Reading a lipocalin-family surface through nanobody swaps

The surface in question is a patch on a lipocalin-family protein from Pontibacter, mostly greasy, with prolines and phenylalanines on a loop, and with polar and acidic residues along its edges. The binder is a nanobody, a single antibody domain that reaches its target mainly through three loops, CDR1, CDR2 and CDR3. Structures and effects here are all computed: nothing was measured in a lab, and each effect is called from how a structure prediction model scores the interface. Whether any of these designs really binds is unknown.

Target sequence: MKLTTIRSLLFALSILSFLTSCEKDEEDSELSRTELLTAETWNGDRILIGGQDAADYPGAANLVPDPKSLRITFNTDGTFTGQYTQNGQTIPASGNWELSEDEQTITGDFFGLASEAEIETLTTSNLNLTTTVQLPNFPFPLPAELRLVR

Starting nanobody sequence: QVQLVESGGGPVEAGGSLRLSCAASGRTFDILLMAWFRQAPGKEREFLSVLAWFSPRASIADSVKGRFTMSRDPAKITVYLQMNGLKPEDTAVYYCAALSPDGLGNSTIGLEDFDWGQGTQVTVSS

A model of the two together, with the target as the first chain:
Amino acid sequence: MKLTTIRSLLFALSILSFLTSCEKDEEDSELSRTELLTAETWNGDRILIGGQDAADYPGAANLVPDPKSLRITFNTDGTFTGQYTQNGQTIPASGNWELSEDEQTITGDFFGLASEAEIETLTTSNLNLTTTVQLPNFPFPLPAELRLVR
Amino acid sequence: QVQLVESGGGPVEAGGSLRLSCAASGRTFDILLMAWFRQAPGKEREFLSVLAWFSPRASIADSVKGRFTMSRDPAKITVYLQMNGLKPEDTAVYYCAALSPDGLGNSTIGLEDFDWGQGTQVTVSS
């Protein structure tokens, strides 16, 4: 019992050291994906469709928002608010968002272009989303990327 | 203009796998998109997948999602279609297509604006 108690105490101290180190590392570590997403408003930088800026596709510039006008704020309560400008009109947006279980995809409403996107890049200052869009003037869906910054 | 040559088709048993290749040549430096289509006897050409060349993301048609994947080899200027879990209804001629800036001259982009390969036959036996 004493030897078992000493081993248990040493094991508990090791676990406490590991748990404290893990907890301290988590407390000192990079933000979670939810914390990064919700920290502040994201501002649009680029919209790529088929690997090119949307403006370079014939007729597509009028079918997508002004890339620099995109604004979205993800709230910790699972709601979002945002806006974008398209064809000279500012359009407000709001709704719900959710990360997938593996945190690789996010659902919501992405400026009228998509309801689901894969998170390609997420840092304190960059959010790059990939998705698929169907342009009315194109015969099949195209890969798209929304690049946001802050 | 881009010239496209598909290969890798042939007979395969149901549940099997094939990998199709499409090699591009000619004026390839400004290819924007490469795509896979198929056409079964008596049917219209069906879109399967598309890849943006300079931001290599693929979109896969819902009808084959989970079974088919698209990729590229930029050194060989080649795209691939990996087909798994093949079924008899996958029997078709498979076509590769490419879109370059020359094809963007119209306000509405149709299949006729693409460069097409000759196709490769895939036959899935039950």

Residues are numbered straight along each chain, not by an antibody scheme. In the starting model, the target's Phe138 and Phe140 sit at the center, touched by the binder's Leu33 (CDR1), Leu99, Ile109 and Phe114 (CDR3), and framework Phe37 and Phe47. Ile109 also shares a backbone hydrogen bond with the target's Asn137. At one edge, Arg57 in CDR2 forms a salt bridge with the target's Glu120. This design is the first "current lead"; each step changes the current lead, and a swap set is kept only if it is predicted to do better. Try guessing each result before reading on.

The first step makes three CDR3 swaps: Leu99→Ile, Gly110→Tyr and Leu111→Arg. Leu99 packs against the target's Phe138, Leu111 against its Pro139, and Gly110 only grazes Pro139. Carrying these swaps, the binder is probably a much weaker binder than the current lead, which stays in place. None of the three new residues holds a steady contact, and neighboring Thr108 loses the target's Asn137. One likely factor is Arg111, whose charge suits a greasy proline poorly.

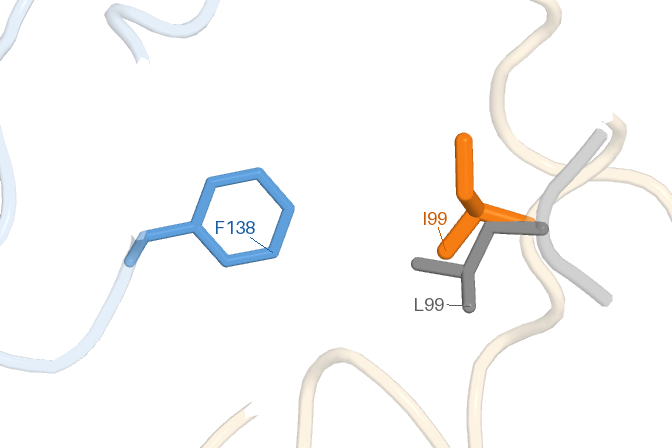
Close-up of Leu99→Ile near the target's Phe138, with the old side chain in gray, the new one in orange and the target in blue. Only one of the repeated predictions is pictured each time, with dashes for its possible hydrogen bonds; the text follows the consensus of the predictions, so the two can differ.

The next step combines Leu33→Gln in CDR1 with Ser107→Gly and Leu111→Ile in CDR3. Leu33 nestles against the target's Gly50, Phe138 and Leu142, the backbone of Ser107 hydrogen-bonds to Asn137, and Leu111 rests on Pro139. On this prediction, the trio would make binding much weaker, so the lead is unchanged. The model finds no dependable placement for this variant, so there are no new contacts to read. A polar glutamine among greasy neighbors is a plausible part of the cause.

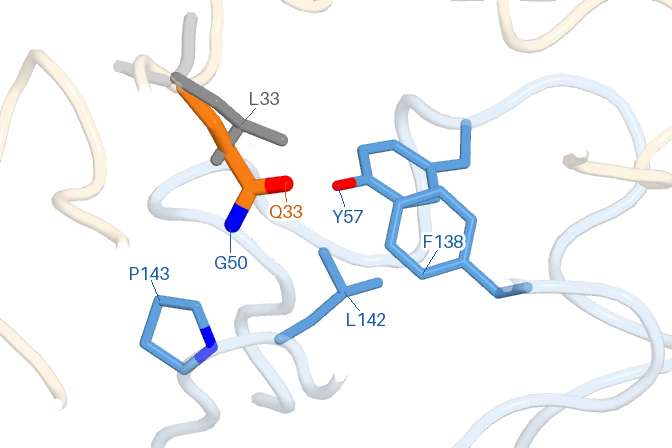
Close-up of Leu33→Gln beside the target's Gly50, Tyr57, Phe138, Leu142 and Pro143.

Step three pairs Leu32→Ala in CDR1 with Gly110→Leu in CDR3. Leu32 packs against the target's Gln52, while Gly110 lightly brushes Pro139. Per the run, the pair appears to compromise binding, and the starting design remains the lead. Ala32 just grazes Gly50, Leu110 finds nothing steady, and Thr108 again loses Asn137. The smaller alanine gives up packing, which may contribute, but the two swaps aren't separated.

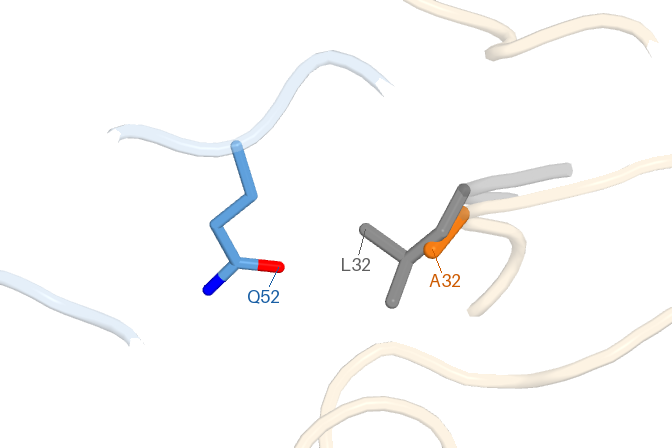
Close-up of Leu32→Ala near the target's Gln52.

Step four brings Ser55→Thr in CDR2 with Pro101→Val and Gly105→Leu in CDR3. Ser55 only skims the target's Gly51 and Glu145; Pro101 and Gly105 have no steady contact. Carrying the three, the binder is probably a stronger binder than the starting design, and becomes the current lead. Leu105 now packs against the target's Ile49, Gln52, Ala54, Tyr57 and Ala60, and Asp102 gains a hydrogen bond to Tyr57. Thr55 and Val101 add no steady contact, so the new greasy side chain at 105 is the likeliest reason, though it was not tested alone.

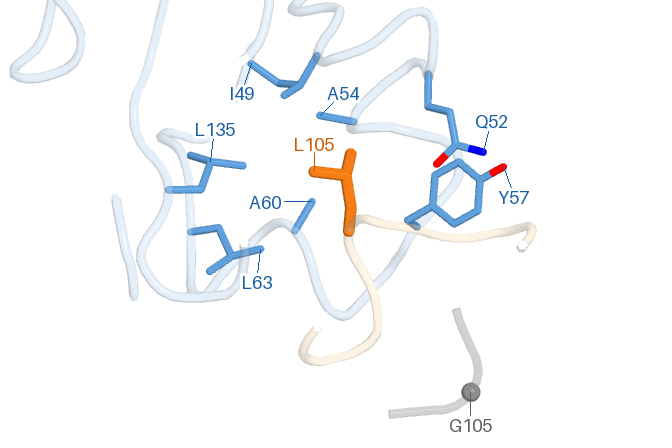
Close-up of Gly105→Leu with the target's Ile49, Gln52, Ala54, Tyr57, Ala60, Leu63 and Leu135, the old binder laid onto the new pose.

Step five stays in CDR3 with Asp102→Pro, Leu105→Ala and Ser107→Leu. Asp102 hydrogen-bonds to the target's Gln52 and Tyr57, Leu105 fills the greasy spot just described, and Ser107 uses its backbone to hydrogen-bond to Asn137. On this prediction, the set would make binding weaker, so the lead holds. Leu107 keeps the backbone bond, but Pro102 and Ala105 have no steady contact. Losing both the hydrogen bonds and the packing probably matters; their shares can't be told apart.

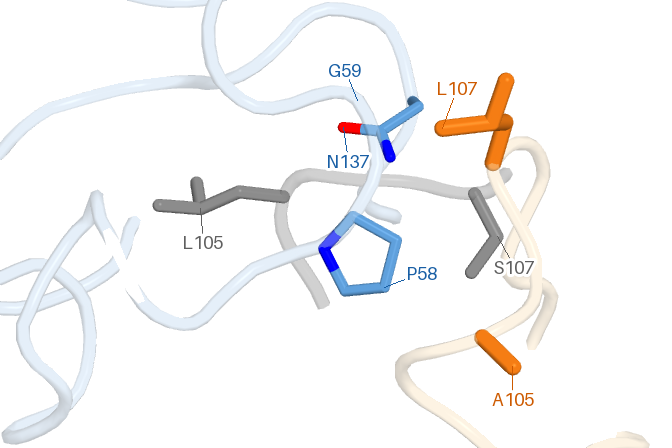
Close-up of Leu105→Ala and Ser107→Leu near the target's Pro58, Gly59 and Asn137, the old binder laid onto the new pose.

Step six joins Ala52→Gly in CDR2 with Asp102→Asn and Leu111→Val in CDR3. Ala52 packs against the target's Gly50, Asp102 hydrogen-bonds to Gln52 and Tyr57, and Leu111 touches Pro139 and Phe140. Per the run, the set appears to compromise binding badly, and the lead is kept. No reliable pose emerges, so the contacts can't say which swap is responsible.

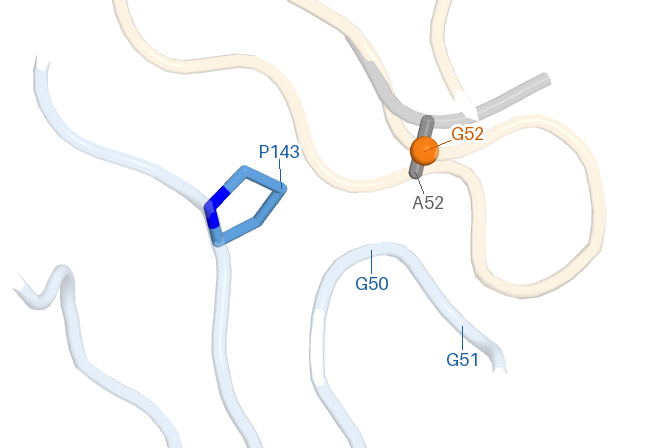
Close-up of Ala52→Gly near the target's Gly50, Gly51 and Pro143.

Step seven makes Ser59→Asn in CDR2 and Asn106→Tyr in CDR3. Ser59 hydrogen-bonds to the target's Thr132 and packs on Pro143; Asn106 packs on Tyr57, and its side chain hydrogen-bonds to the backbone of Gly59. Carrying the pair, the variant is probably no different a binder from the current lead, which stays. Asn59 keeps the bond to Thr132, and Tyr106 packs on Tyr57 and Gly59 without the hydrogen bond. Packing may stand in for that lost bond.

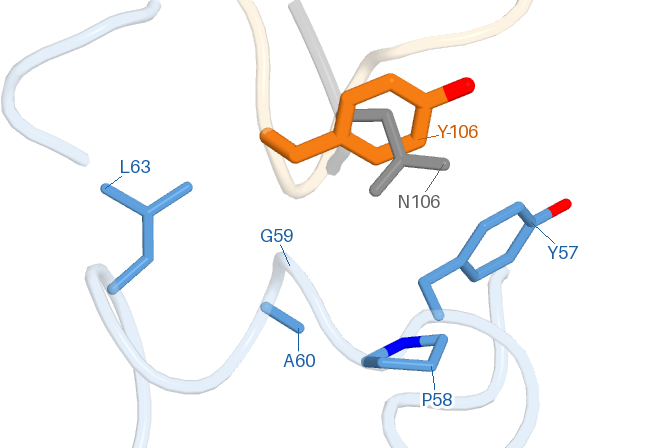
Close-up of Asn106→Tyr with the target's Tyr57, Pro58, Gly59, Ala60 and Leu63.

Step eight swaps three CDR3 residues: Gly103→Ser, Leu105→Pro and Phe114→Tyr. Gly103 slightly touches the target's Gln52 and Tyr57, Leu105 fills its greasy spot, and Phe114 packs against Phe138 and Phe140. On this prediction, the trio would make binding much weaker, and the lead stands. The model no longer settles on a pose. Proline is a smaller, stiffer side chain than leucine, which may cost packing at 105, but the other two swaps could also contribute.

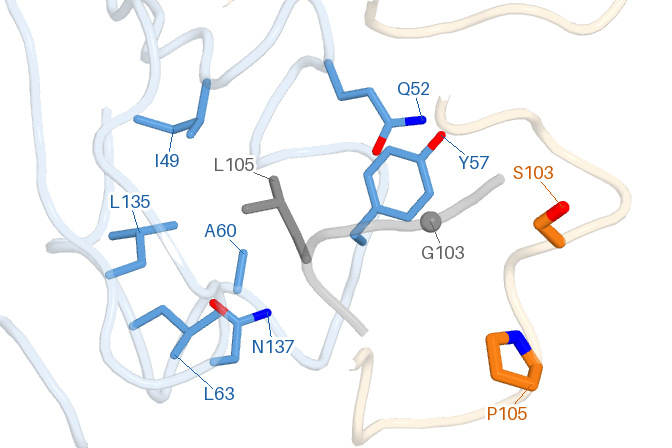
Close-up of Leu105→Pro and Gly103→Ser near the target's Ile49, Gln52, Tyr57, Ala60, Leu63, Leu135 and Asn137, the variant laid onto the earlier design's pose.

Step nine returns to position 106 with Asn106→Thr, alongside Phe54→Asn in CDR2. Asn106 has the contacts seen in step seven, while Phe54 has no steady one. Per the run, the pair appears to boost binding, and this variant becomes the current lead. Thr106 still packs on the target's Tyr57 and Gly59, though without the hydrogen bond, and Leu104 gains packing on Phe138. Asn54 touches nothing steadily, so the contacts only partly explain the gain.

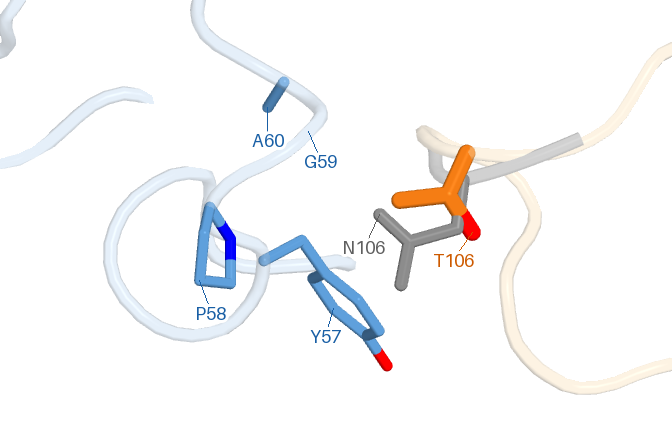
Close-up of Asn106→Thr near the target's Tyr57, Pro58, Gly59 and Ala60.

Step ten carries Leu32→Ala in CDR1, Ala58→Thr in CDR2 and Ile109→Val in CDR3. Leu32 now only brushes the target's Gly50 and Gln52, Ala58 has no steady contact, and Ile109 packs on Phe138 and Pro139 while sharing its backbone bond with Asn137. Carrying all three, the binder is probably a stronger binder than the current lead, and it takes over that role. Val109 keeps every contact of Ile109, and Thr58 grazes Pro143. Nearby, Asn54 now hydrogen-bonds to the backbone of Gly51, which may help, but no single swap can claim the gain.

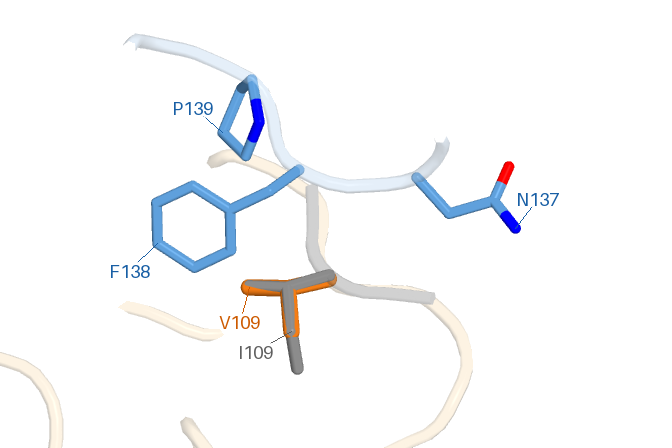
Close-up of Ile109→Val with the target's Asn137, Phe138 and Pro139.

Step eleven trims CDR3 with Val101→Ala, Thr106→Val and Leu111→Gly. Val101 packs on the target's Gln52, Thr106 skims Pro58, and Leu111 packs on Pro139. On this prediction, the trio would make binding weaker, so the lead is unchanged. Ala101 barely reaches Gln52, and Val106 and Gly111 hold nothing steady. Lost side-chain bulk at 101 and 111 is a reasonable suspect.

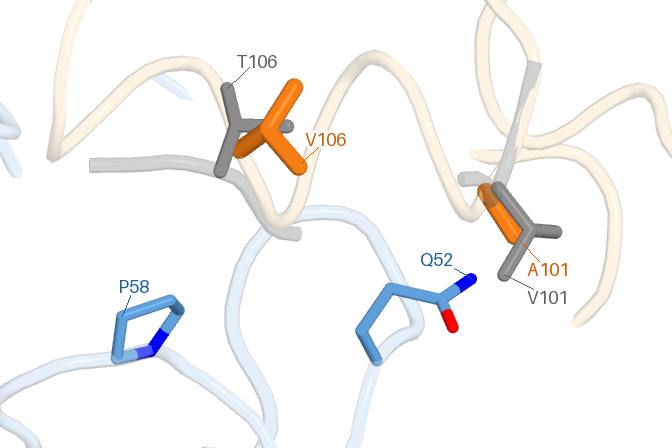
Close-up of Val101→Ala and Thr106→Val near the target's Gln52 and Pro58.

Step twelve pairs Leu33→His in CDR1 with Val109→Ile in CDR3. Leu33 packs on the target's Gly50, Phe138 and Leu142; Val109 has the backbone bond to Asn137 and packs on Phe138 and Pro139. Per the run, the pair appears to compromise binding severely, and the lead remains. His33 loses Phe138, and Ile109 loses Asn137 and Pro139. Since isoleucine held those contacts in earlier leads, the more polar histidine is the likelier problem, though this isn't isolated.

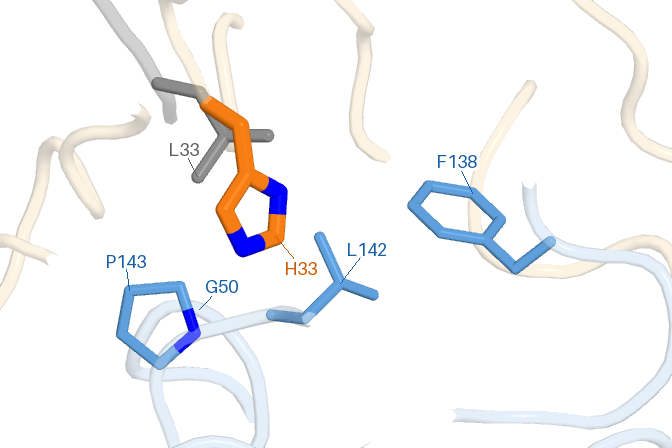
Close-up of Leu33→His beside the target's Gly50, Phe138, Leu142 and Pro143.

Step thirteen places two tryptophans, Leu33→Trp in CDR1 and Ala52→Trp in CDR2. Leu33 has the contacts just listed, and Ala52 packs on the target's Gly50. Carrying both, the binder is probably a much weaker binder than the current lead, which stays. The whole pose shifts: Trp33 meets Phe138 and Phe140, Trp52 meets Gly50, Phe140, Leu142 and Pro143, and Asn54 loses Gly51. More contact at these two positions doesn't rescue the prediction; the added bulk may be too much for the original fit.

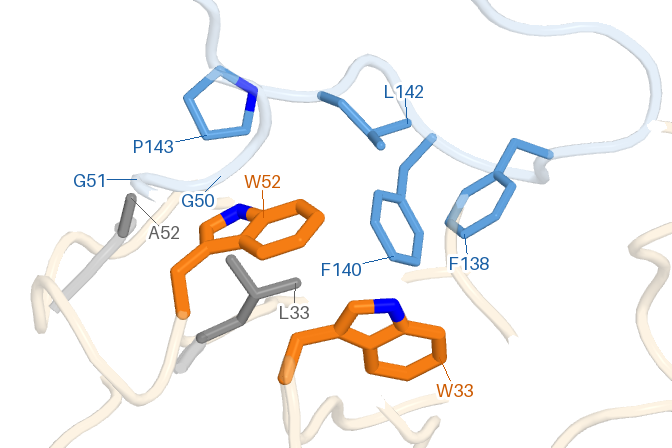
Close-up of Ala52→Trp and Leu33→Trp near the target's Gly50, Gly51, Phe138, Phe140, Leu142 and Pro143.

Step fourteen makes Gly110→His and Leu111→Val in CDR3. Both old residues meet the target's Pro139, Gly110 faintly and Leu111 firmly. On this prediction, the pair would make binding no different, and the lead is kept. His110 still grazes Pro139 and Val111 still packs on it, so a slightly smaller greasy residue seems to suffice.

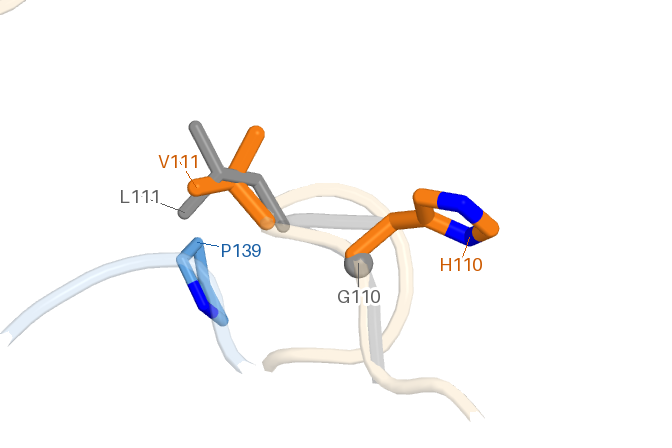
Close-up of Leu111→Val and Gly110→His at the target's Pro139.

Step fifteen combines Leu33→Arg in CDR1, Thr55→Asp in CDR2 and Leu105→Val in CDR3. Leu33 sits in its greasy pocket, Thr55 skims the target's Gly51 and Glu145, and Leu105 packs on Gln52, Asp56 and Tyr57. Per the run, the trio appears to compromise binding heavily, and the lead holds. No trustworthy pose comes out. A charged arginine beside Phe138 and Leu142 is a likely contributor.

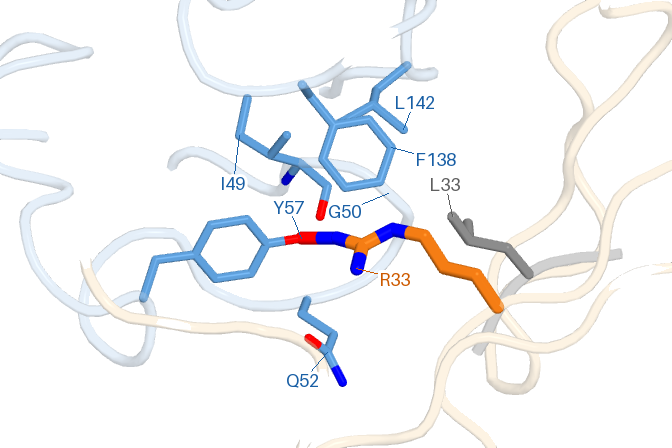
Close-up of Leu33→Arg near the target's Ile49, Gly50, Gln52, Tyr57, Phe138 and Leu142.

Step sixteen joins Leu33→Gln in CDR1, Ser59→Arg in CDR2 and Phe114→His in CDR3. Leu33 has its usual greasy contacts, Ser59 hydrogen-bonds to the target's Thr132, and Phe114 packs on Phe140. Carrying them, the binder is probably a far weaker binder than the current lead. Again the model commits to no pose. Replacing two greasy side chains with more polar ones fits the drop, but the shares stay unknown.

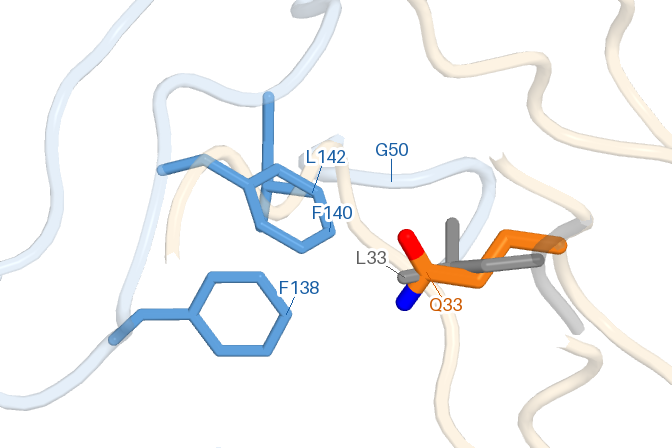
Close-up of Leu33→Gln near the target's Gly50, Phe138, Phe140 and Leu142, the variant laid onto the earlier design's pose.

The overall best is therefore the step-ten design, predicted to bind far better than the start. It carries Ala32, Asn54, Thr55, Thr58, Val101, Leu105, Thr106 and Val109.

Final nanobody sequence: QVQLVESGGGPVEAGGSLRLSCAASGRTFDIALMAWFRQAPGKEREFLSVLAWNTPRTSIADSVKGRFTMSRDPAKITVYLQMNGLKPEDTAVYYCAALSVDGLLTSTVGLEDFDWGQGTQVTVSS

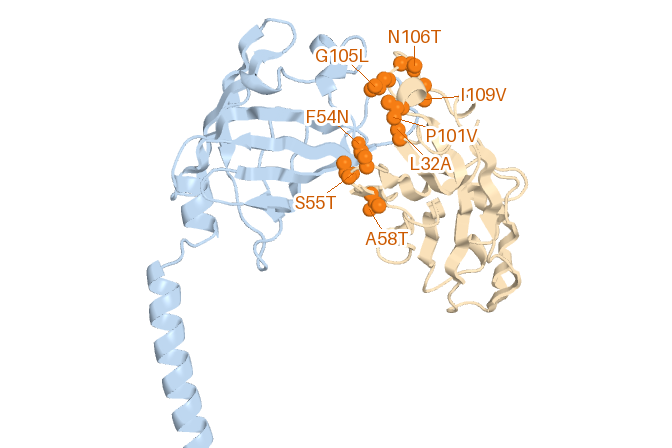
The whole final complex, with the target in pale blue, the binder in pale orange and the side chains that differ from the start as orange spheres.

What does this target want from a binder? The predictions favor a greasy core around the target's Phe138, Pro139 and Phe140. Leucine at binder position 33 looks most demanding: sets carrying glutamine, histidine, arginine or tryptophan there all fall far behind, though always with companion swaps. Phenylalanine at 114 is worth keeping, since tyrosine and histidine appear only in failing sets. Position 109 accepts isoleucine or valine, with its backbone bonded to Asn137. Position 111 accepts leucine or valine; glycine and arginine there come with losses.

Leucine at 105 suits the greasy side of Tyr57 and its neighbors, while alanine, proline and valine appear only in weaker sets. Position 52 seems best left as alanine, with glycine and tryptophan both in poor company. Position 106 is more forgiving, taking asparagine, tyrosine or threonine, and alanine at 32 can sit in a strong design. At the edges, polar partners fit: Arg57 faces the target's acidic Glu120 and Glu145 in the final model, Ser59 bonds to Thr132, and Asn54 bonds to the backbone of Gly51. Arg57 was never varied, so its importance is inferred from contacts alone. Above all, the predictions advise against putting charge or strong polarity into the greasy center, or forcing large side chains where a small one already fits.